# A minibinder on a GNAT acetyltransferase, swap by swap

The starting design was a 65-residue minibinder with three helices, set against a GNAT-family acetyltransferase from Eubacteriales. Every structure and binding effect described here was inferred by computation, not observed in an experiment.

Target sequence: MENNFNVEYVRVSRKNPELCAEFLNLGYEYMKEVASDWSTEMHNKFLNSILNHQTEDERWLIGLKINDSMVGFSHFKIDRSERIGWGYIMEFYIMPDFRRKGLGRKLYSLIREEFATYEIKDIWLTANKVNGEPFWFSLGFLDSGETEHEMKILTISI

Starting binder: MSIKERLRTILIRFQKNNRSSREKRRKADAIVEILAANASNPEDVLLRIIDADDDDFDDVLREFR

Co-folded model of the target and the binder:
Amino acid sequence: MENNFNVEYVRVSRKNPELCAEFLNLGYEYMKEVASDWSTEMHNKFLNSILNHQTEDERWLIGLKINDSMVGFSHFKIDRSERIGWGYIMEFYIMPDFRRKGLGRKLYSLIREEFATYEIKDIWLTANKVNGEPFWFSLGFLDSGETEHEMKILTISI
Amino acid sequence: MSIKERLRTILIRFQKNNRSSREKRRKADAIVEILAANASNPEDVLLRIIDADDDDFDDVLREFR
């Protein structure tokens, strides 16, 4: 059982400026972890690009909130360009202080349920060798044997 | 990390975020090579084009040829 957190999920788009501001603030911390050698201007442009794409169908930016504070998010879509018809998890983040409390598994469960409503059979993502792999393996993802820019491509059938 | 590797990583991450065609992804390597070799501030040029359409990519490639 999760530790009595009041967990809420919210879909982020520019229709709700307050959620966008929360996402951008949290996203900046995320970019420091995953793209530390990028400029701040490039971080900002990337996060705003995510928001701009939320007008597309089959694409989601979901925030995870605990007691009215956003503590994680995921950007995912149905892939129509590389692994056509697969679910694709592009960004996935839980704040460090909220890790190892089952929140990542809960967020993934939401993503998996969303994909299931579209009859998606397979999900893919890239994970780096330093962060993320043990978490995804614990969820049943498998090493596909392929890499992209030294990141393993992991897959799961659902 | 080299400038070339950083430019490639940035461009690829944006293209996966976008609805990139396979041709646009193939052009990413060419763009990185041209910017690394020719632009005085390649990250600023990359900032102009990272959400661009394929036609805008061709315009940037012509600018540096």
């Amino acid at each position: 059982m999760e530790n009595n957190f009041n967990v809420e999920y919210v879909r982020v788009s520019r229709k709700n400026p307050e959620l966008c501001a929360e996402f951008l603030n949290l996203g900046y911390e995320y970019m420091k972890e995953v793209a530390s050698d990028w400029s701040t201007e490039m971080h900002n442009k990337f996060l705003n690009s995510i928001l701009n794409h939320q007008t597309e169908d089959e694409r989601w930016l979901i925030g995870l909130k605990i007691n009215d504070s956003m503590v994680g998010f995921s950007h995912f879509k149905i892939d129509r360009s590389e692994r056509i018809g697969w679910g694709y998890i592009m960004e996935f983040y839980i704040m460090p202080d909220f890790r190892r409390k089952g929140l990542g598994r809960k967020l993934y469960s939401l993503i998996r349920e969303e994909f299931a409503t579209y009859e998606i059979k397979d999900i893919w993502l890239t994970a780096n060798k330093v962060n993320g792999e043990p978490f995804w393996f614990s969820l049943g993802f498998l090493d596909s044997g392929e890499t992209e820019h030294e990141m393993k491509i992991l897959t799961i059938s659902i | 990390m080299s400038i070339k590797e950083r430019l490639r990583t940035i461009l690829i991450r944006f293209q996966k975020n976008n609805r990139s065609s396979r041709e646009k992804r193939r052009k990413a390597d060419a763009i990185v090579e041209i910017l690394a070799a020719n632009a005085s501030n390649p990250e600023d040029v990359l900032l102009r084009i990272i959400d661009a359409d394929d036609d805008d990519f061709d315009d940037v490639l012509r600018e540096f040829r």

The binder's first helix made most of the contacts. Its Ile10, Arg13 and Phe14 covered a greasy patch formed by the target's Trp38, Met42 and Phe46, and Arg13 also paired with the target's Glu91. Farther along, Lys16 reached the target's Glu148, while the loop after the helix lay against the target's His53 and Glu56. The second helix offered Arg25 to the target's Glu82 and Glu148, and the third rested on the target's Met42 and Lys45.

Each new design was made from the baseline, meaning the best design up to that point, and compared with it.

## The first helix and its neighbours

Once Ile10→Met, Arg25→Leu and Ile50→Val were introduced, the predicted interaction with the target strengthened. Met10 kept isoleucine's place against the target's Trp38 and Met42. Leu25 gave up arginine's salt bridges and simply leaned on the target's Glu82, while the shorter Val50 lost steady contact. Elsewhere, the binder's Lys16, Asn17 and Arg22 picked up contacts. No single swap could take the credit, and all three entered the baseline.

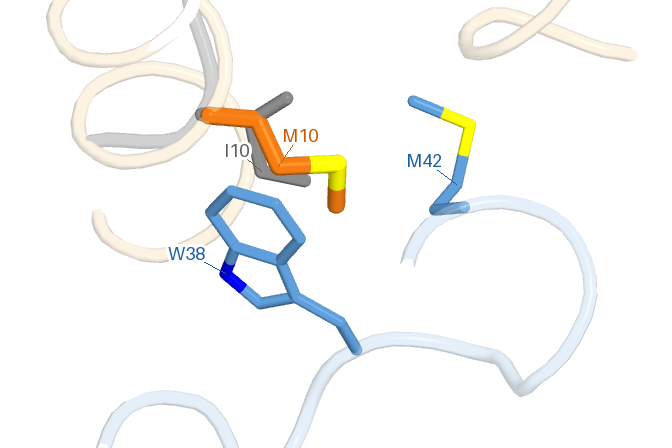
Ile10→Met beside the target's Trp38 and Met42, with the old side chain gray, the new one orange and target residues blue, as in all the close-ups. Dashes in these pictures mark polar contacts in a single prediction; the text goes by what most predictions agree on, which may be fewer bonds.

I'd call the next design, Arg8→Tyr with Lys16→Tyr and Glu43→Asp, a heavy loser for predicted binding. It had no dependable placement on the target. In the baseline, Arg8 had hydrogen-bonded to the target's His149, Glu43 to its Ser39, and Lys16 had bridged its Glu82 and Glu148. Removing the positive charge between those glutamates was a plausible cause, though not an isolated one.

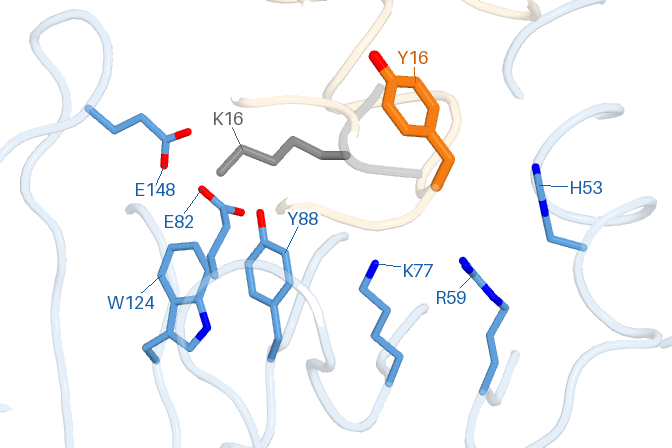
Lys16→Tyr, laid onto the baseline's pose, among target residues including Glu82, Tyr88 and Glu148.

According to the prediction, Asn17→Arg alone made the binder much worse at holding the target. Asn17 had nestled against the target's Phe46 and Ile50 and hydrogen-bonded to its Ser49 and Arg59. With arginine, no convincing complex emerged. A long, positive side chain probably fitted badly in a snug site already bordered by a target arginine.

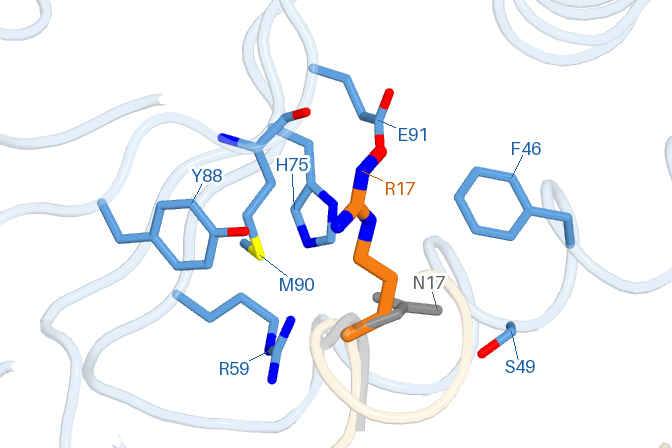
Asn17→Arg with nearby target residues, including Phe46, Ser49 and Arg59.

Next came Lys16→Arg, predicted to bind more tightly than the baseline. Arginine preserved the salt bridges to the target's Glu82 and Glu148, the contact with its Tyr88 and the backbone hydrogen bond to its Lys77. It also reached the target's Trp124, although the binder's Ile12 slipped off the target's His149. Arginine's flat, charged tip can lie against aromatic rings while pairing with acids, which likely suited this site. The swap was kept.

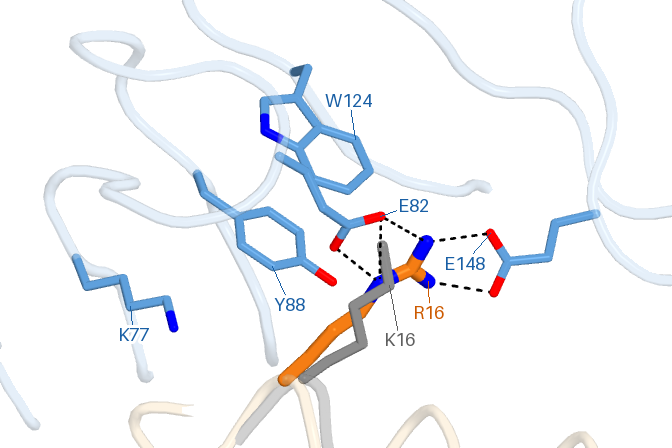
Lys16→Arg amid the target's Lys77, Glu82, Tyr88, Trp124 and Glu148.

Owing to Arg6→Tyr, Arg13→Asn and Leu47→Asn together, the modelled complex weakened sharply and its arrangement became uncertain. The two arginines had formed salt bridges with the target's Asp37 and Glu91, respectively, and Leu47 had rested on its Met42 and Lys45. The design removed both charge pairs and a hydrophobic contact, so the blame could not be divided.

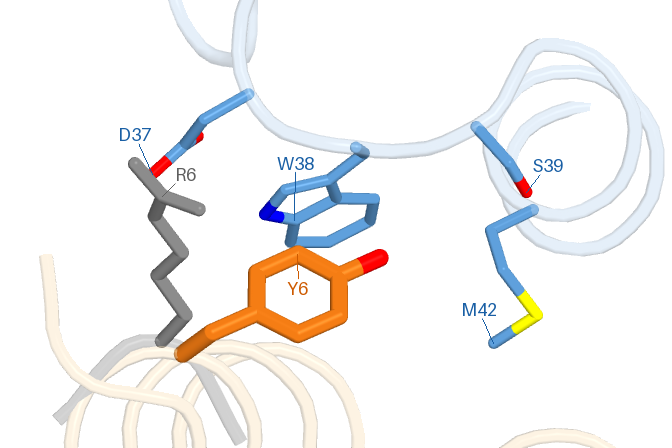
Arg6→Tyr, laid onto the baseline's pose, near the target's Asp37, Trp38, Ser39 and Met42.

## The third helix and the loop region

With Ser20→His, Glu43→Asn and Leu47→Thr in place, the predicted interaction became far weaker, and the binder found no clear seat. Ser20 had made a backbone hydrogen bond to the target's Ser81, while Glu43 and Leu47 had both touched its Met42. Asparagine would have eased Glu43's like-charge encounter with the target's Glu41, but any benefit was outweighed, perhaps because threonine covered less surface than leucine.

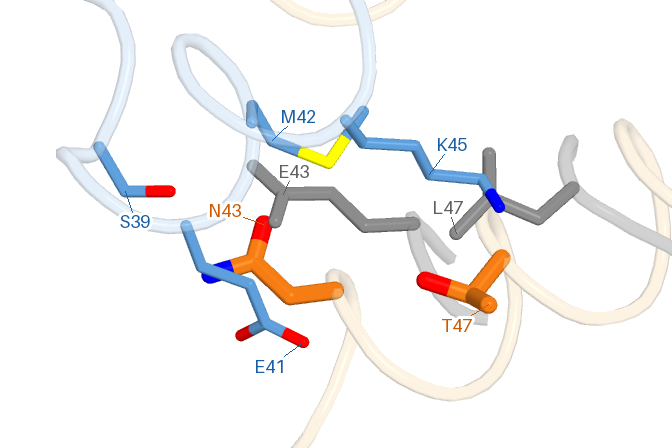
Glu43→Asn and Leu47→Thr facing the target's Ser39, Glu41, Met42 and Lys45.

I'd rate Asn18→Glu, on its own, a major setback for computed binding. Glutamate kept a hydrogen bond to the target's His53 and made a backbone bond to its Lys77, but no longer lay against the histidine. Its neighbours suffered too: Arg16 left the target's Trp124, and Asn17 left its Phe46 and Ile50. Ile12 regained the target's His149, yet the swap seemed to unsettle the end of the helix in this baseline.

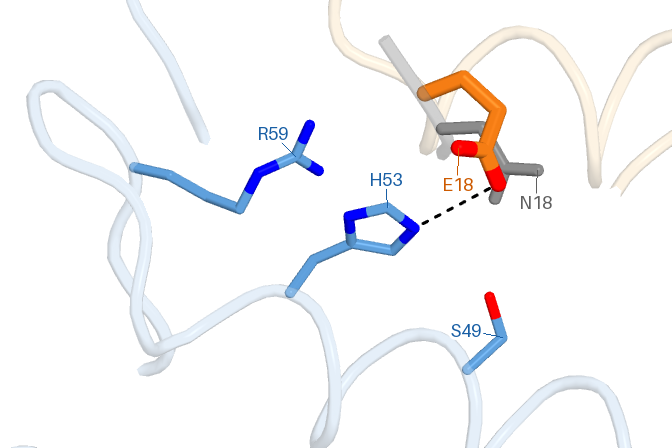
Asn18→Glu near the target's Ser49, His53 and Arg59.

By the prediction, Arg6→Met, Arg8→Leu and Asn17→Ser left the binder far less able to hold the target, with no trustworthy pose. Arg8 had no steady contact to lose by then. Methionine, however, could not replace Arg6's salt bridge to the target's Asp37, and serine may have been too small to fill Asn17's place beside the target's Phe46 and Ile50.

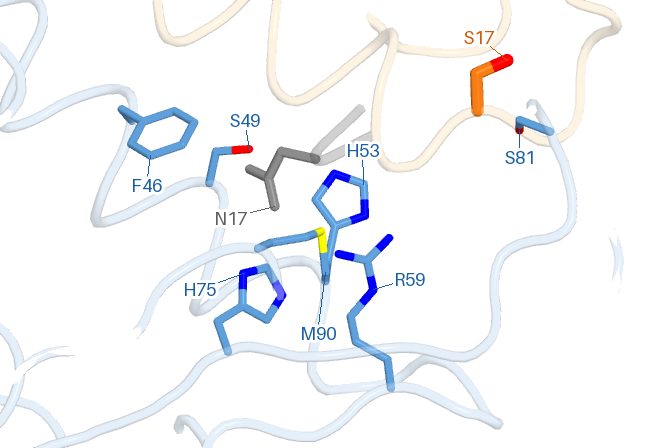
Asn17→Ser, laid onto the baseline's pose, among target residues including Phe46, Ser49 and Arg59.

Then came Asn17→Leu by itself, probably a looser binder than the baseline. Leucine fitted against the target's Phe46, Ser49, Ile50 and His53, but gave up asparagine's side-chain hydrogen bonds. The first helix gained contacts near its start, while the binder's Arg19, Ser20 and Leu25 lost some of theirs. A reasonable local fit apparently came at the expense of the adjoining loop and second helix.

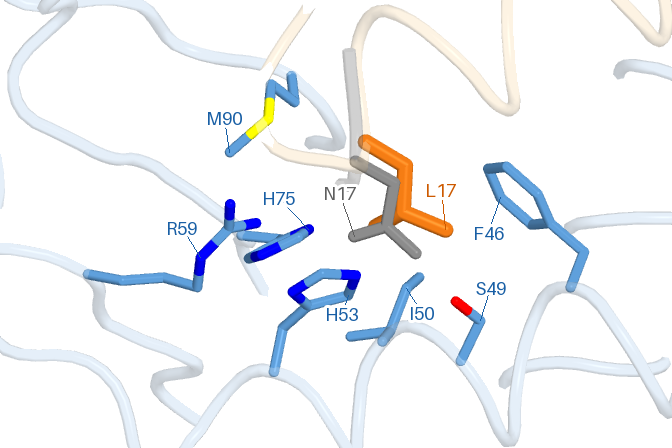
Asn17→Leu surrounded by target residues including Phe46, Ser49, Ile50 and His53.

## The patch around the target's Met42

Following Phe14→Tyr, Arg22→His and Glu43→Tyr, the computed complex weakened greatly and had no settled geometry. Phe14 had sat among the target's Trp38, Met42, Lys45 and Phe46, where an added hydroxyl might have been buried without a partner. The other swaps replaced Arg22, which had bonded to the backbone of the target's Glu82, and Glu43, which had bonded to its Ser39. Any of the three could have contributed.

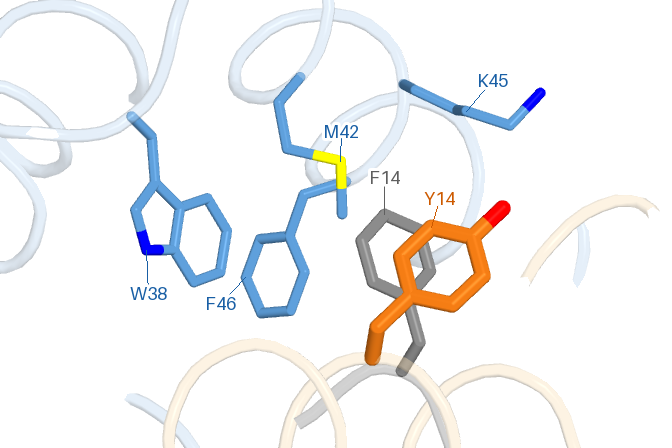
Phe14→Tyr against the target's Trp38, Met42, Lys45 and Phe46.

Once Phe14→Tyr was combined with Arg16→Glu and Leu46→Gln instead, predicted binding fell steeply and the docking was unreliable. Leu46 had only grazed the target's Met42. The clearer chemical problem was Glu16, which would have put a negative charge between the target's Glu82 and Glu148. That left the effect of tyrosine itself unresolved.

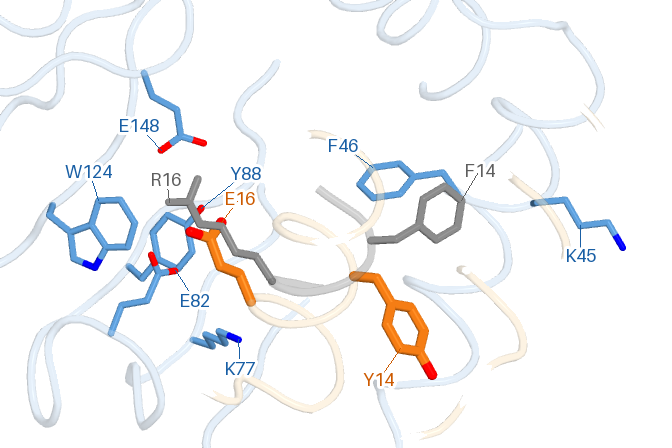
Arg16→Glu and Phe14→Tyr, laid onto the baseline's pose, with target residues including Phe46, Glu82 and Glu148.

I'd count Arg6→Tyr, Met10→Trp and Arg13→Val as a big loss for modelled binding. No credible pose remained. Tyrosine and valine could not pair with the target's Asp37 and Glu91 as the arginines had, and a rigid tryptophan may have crowded the space that Met10 had occupied by the target's Trp38 and Met42.

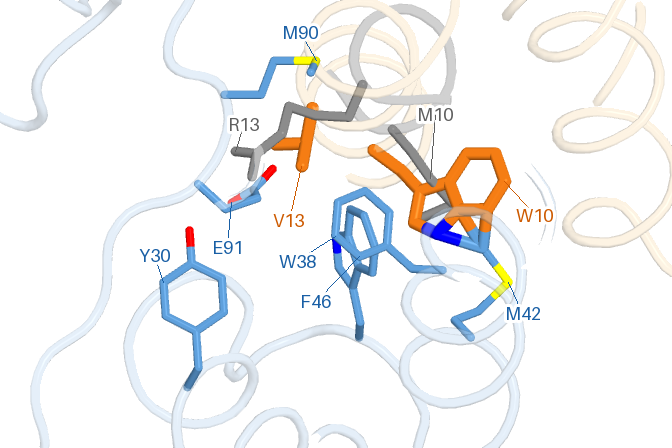
Arg13→Val and Met10→Trp near target residues including Trp38, Met42, Phe46 and Glu91.

The prediction had Met10→Leu, Phe14→Leu and Leu46→Met making the binder much poorer at gripping the target. All three swaps stayed hydrophobic, yet the binder could not be placed with confidence. Met10 and Phe14 had shared the target's Trp38 and Met42, with Leu46 at the fringe. The result suggested that this patch needed particular shapes, perhaps an aromatic ring, as well as greasiness.

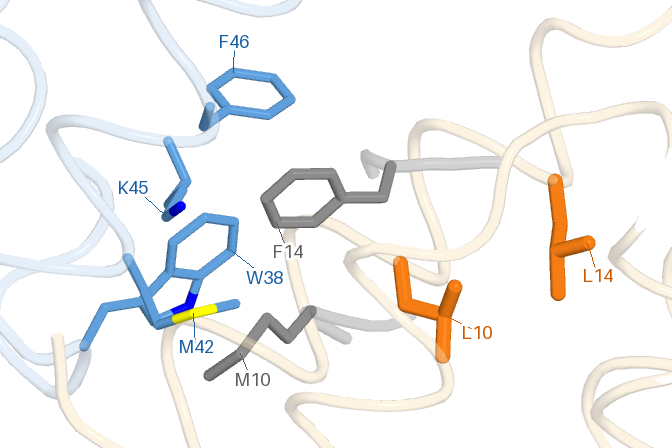
Phe14→Leu and Met10→Leu, laid onto the baseline's pose, by the target's Trp38, Met42, Lys45 and Phe46.

## The loop and the edges of the interface

Next up was Arg19→Pro with Arg22→Ser and Glu23→Lys, expected to bind more loosely than the baseline. Pro19 still touched the target's Glu56 but could not form a salt bridge. Ser22 lost arginine's hold on the target's Glu82 and merely brushed its Ser81, while position 23 made no steady contact either way. The binder's Asn17 and Asn18 also shed contacts, suggesting a less secure loop.

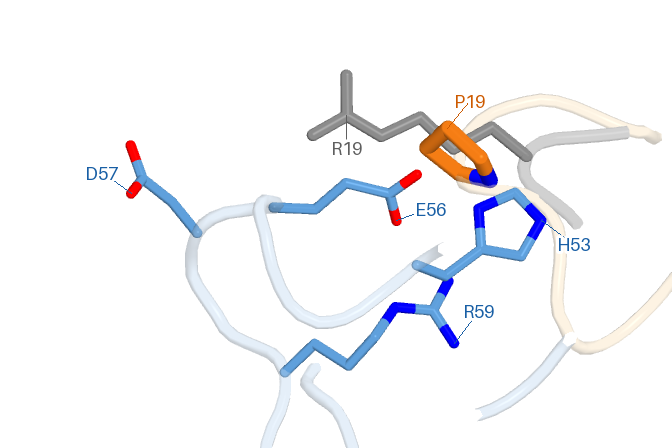
Arg19→Pro beside the target's His53, Glu56, Asp57 and Arg59.

Owing to Ile3→Glu, Asn17→Leu and Asn18→Glu in combination, the predicted complex strengthened, even though the last two had each hurt alone. Leu17 lay against the target's Phe46, Ser49 and Ile50, with backbone hydrogen bonds to its His53 and Arg59. Glu18 let go of that histidine and bonded through the backbone to the target's Lys77. The bond to the target's Ser81 moved from Ser20 to Ser21, and Arg19 lost its salt bridge to the target's Glu56.

The two neighbours may have allowed a loop arrangement that neither supported alone. Position 3 had no steady contact before or after, but an indirect role for Glu3 could not be excluded. All three swaps were carried forward.

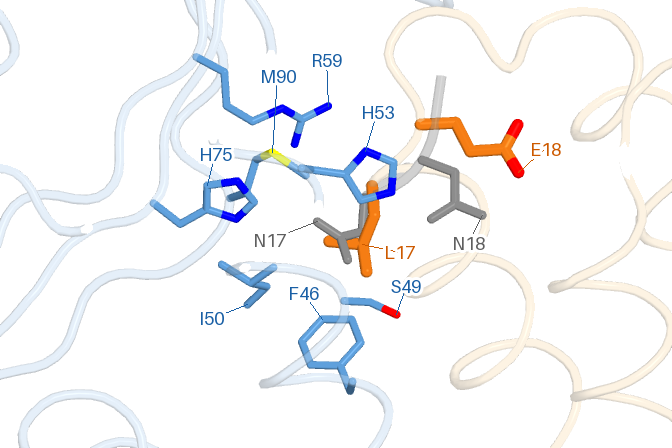
Asn17→Leu and Asn18→Glu with target residues including Phe46, Ile50, His53 and Arg59.

When Glu43→Arg was introduced, the modelled interaction weakened. Glutamate had hydrogen-bonded to the target's Ser39 and touched its Met42, whereas arginine reached for the backbone of its Asp37. The binder's Arg6 and Leu47 gained contacts, but Phe14 came off the target's Met42. Poorer coverage of that methionine may have outweighed the gains.

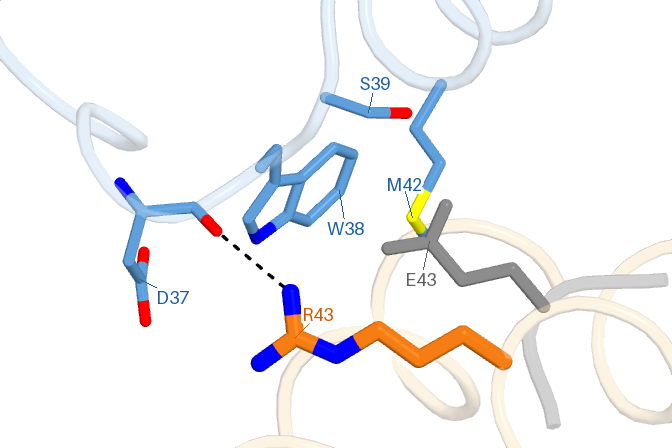
Glu43→Arg near the target's Asp37, Trp38, Ser39 and Met42.

I'd call Gln15→Leu a winner for predicted binding, and it joined the baseline. Neither side chain touched the target steadily. Elsewhere, Arg22 gained contact with the target's Ile84 and Glu43 lost its bond to the target's Ser39. These contacts did not really explain the gain, though leucine may have steadied the binder's own fold.

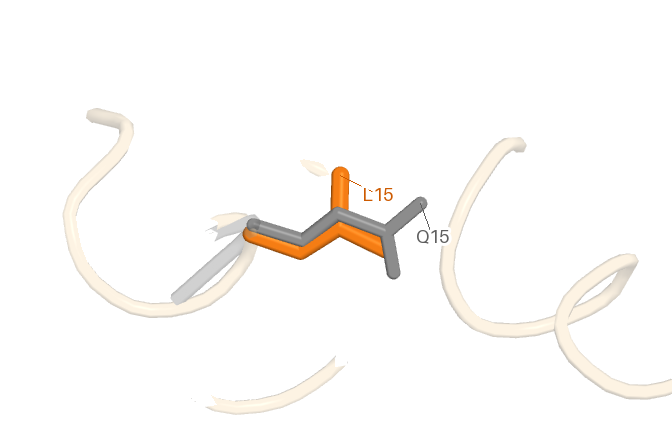
Gln15→Leu, with no target residue close enough to be drawn.

According to the prediction, Arg19→Pro alone made the binder about as good at holding the target as before. Proline stayed against the target's Glu56 but dropped the salt bridge that Arg19 had by then formed with its Asp57, and Arg22 left the target's Ile84. The charge at position 19 therefore seemed dispensable here. The baseline kept its arginine.

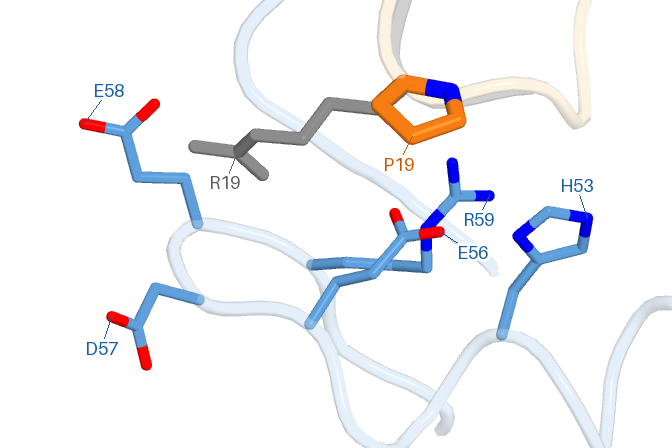
Arg19→Pro alongside the target's His53, Glu56, Asp57, Glu58 and Arg59.

## What this target wants

The best design carried Ile3→Glu, Ile10→Met, Gln15→Leu, Lys16→Arg, Asn17→Leu, Asn18→Glu, Arg25→Leu and Ile50→Val. It was predicted to bind far better than the starting design, with a confidently modelled interface.

Final binder: MSEKERLRTMLIRFLRLERSSREKLRKADAIVEILAANASNPEDVLLRIVDADDDDFDDVLREFR

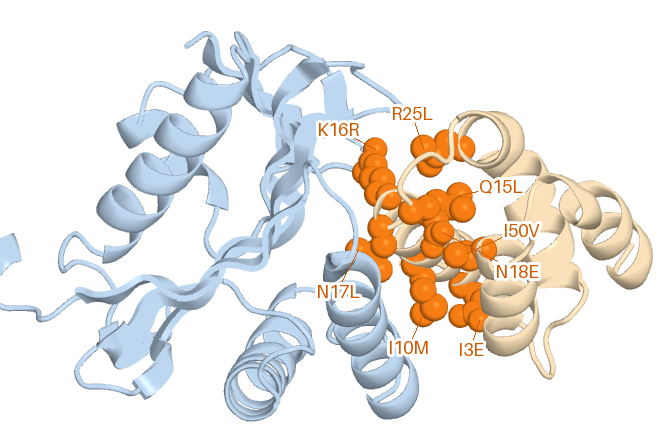
The final complex, with the target pale blue, the binder pale orange and side chains that differ from the start shown as orange spheres.

The predictions favored a first helix that covered the target's Trp38, Met42 and Phe46, with flexible Met10, aromatic Phe14 and Arg13, which also paired with the target's Glu91. From the third helix, Glu43 and hydrophobic Leu47 flanked the target's Met42. Designs that changed Arg6, Arg13, Phe14 or Leu47 all fared badly, although these residues were only ever changed alongside others.

The clearest preference was at position 16, where arginine beat lysine amid the target's Glu82, Glu148, Tyr88 and Trp124. Leu17 and Glu18 were favored together, in the company of Glu3, but not singly. Leucine was preferred to glutamine at position 15, away from the target, and position 19 tolerated proline.

The predictions argued against arginine at positions 17 and 43 and, less directly, against removing the positive charge at position 16 or reshaping the side chains that covered the target's hydrophobic patch.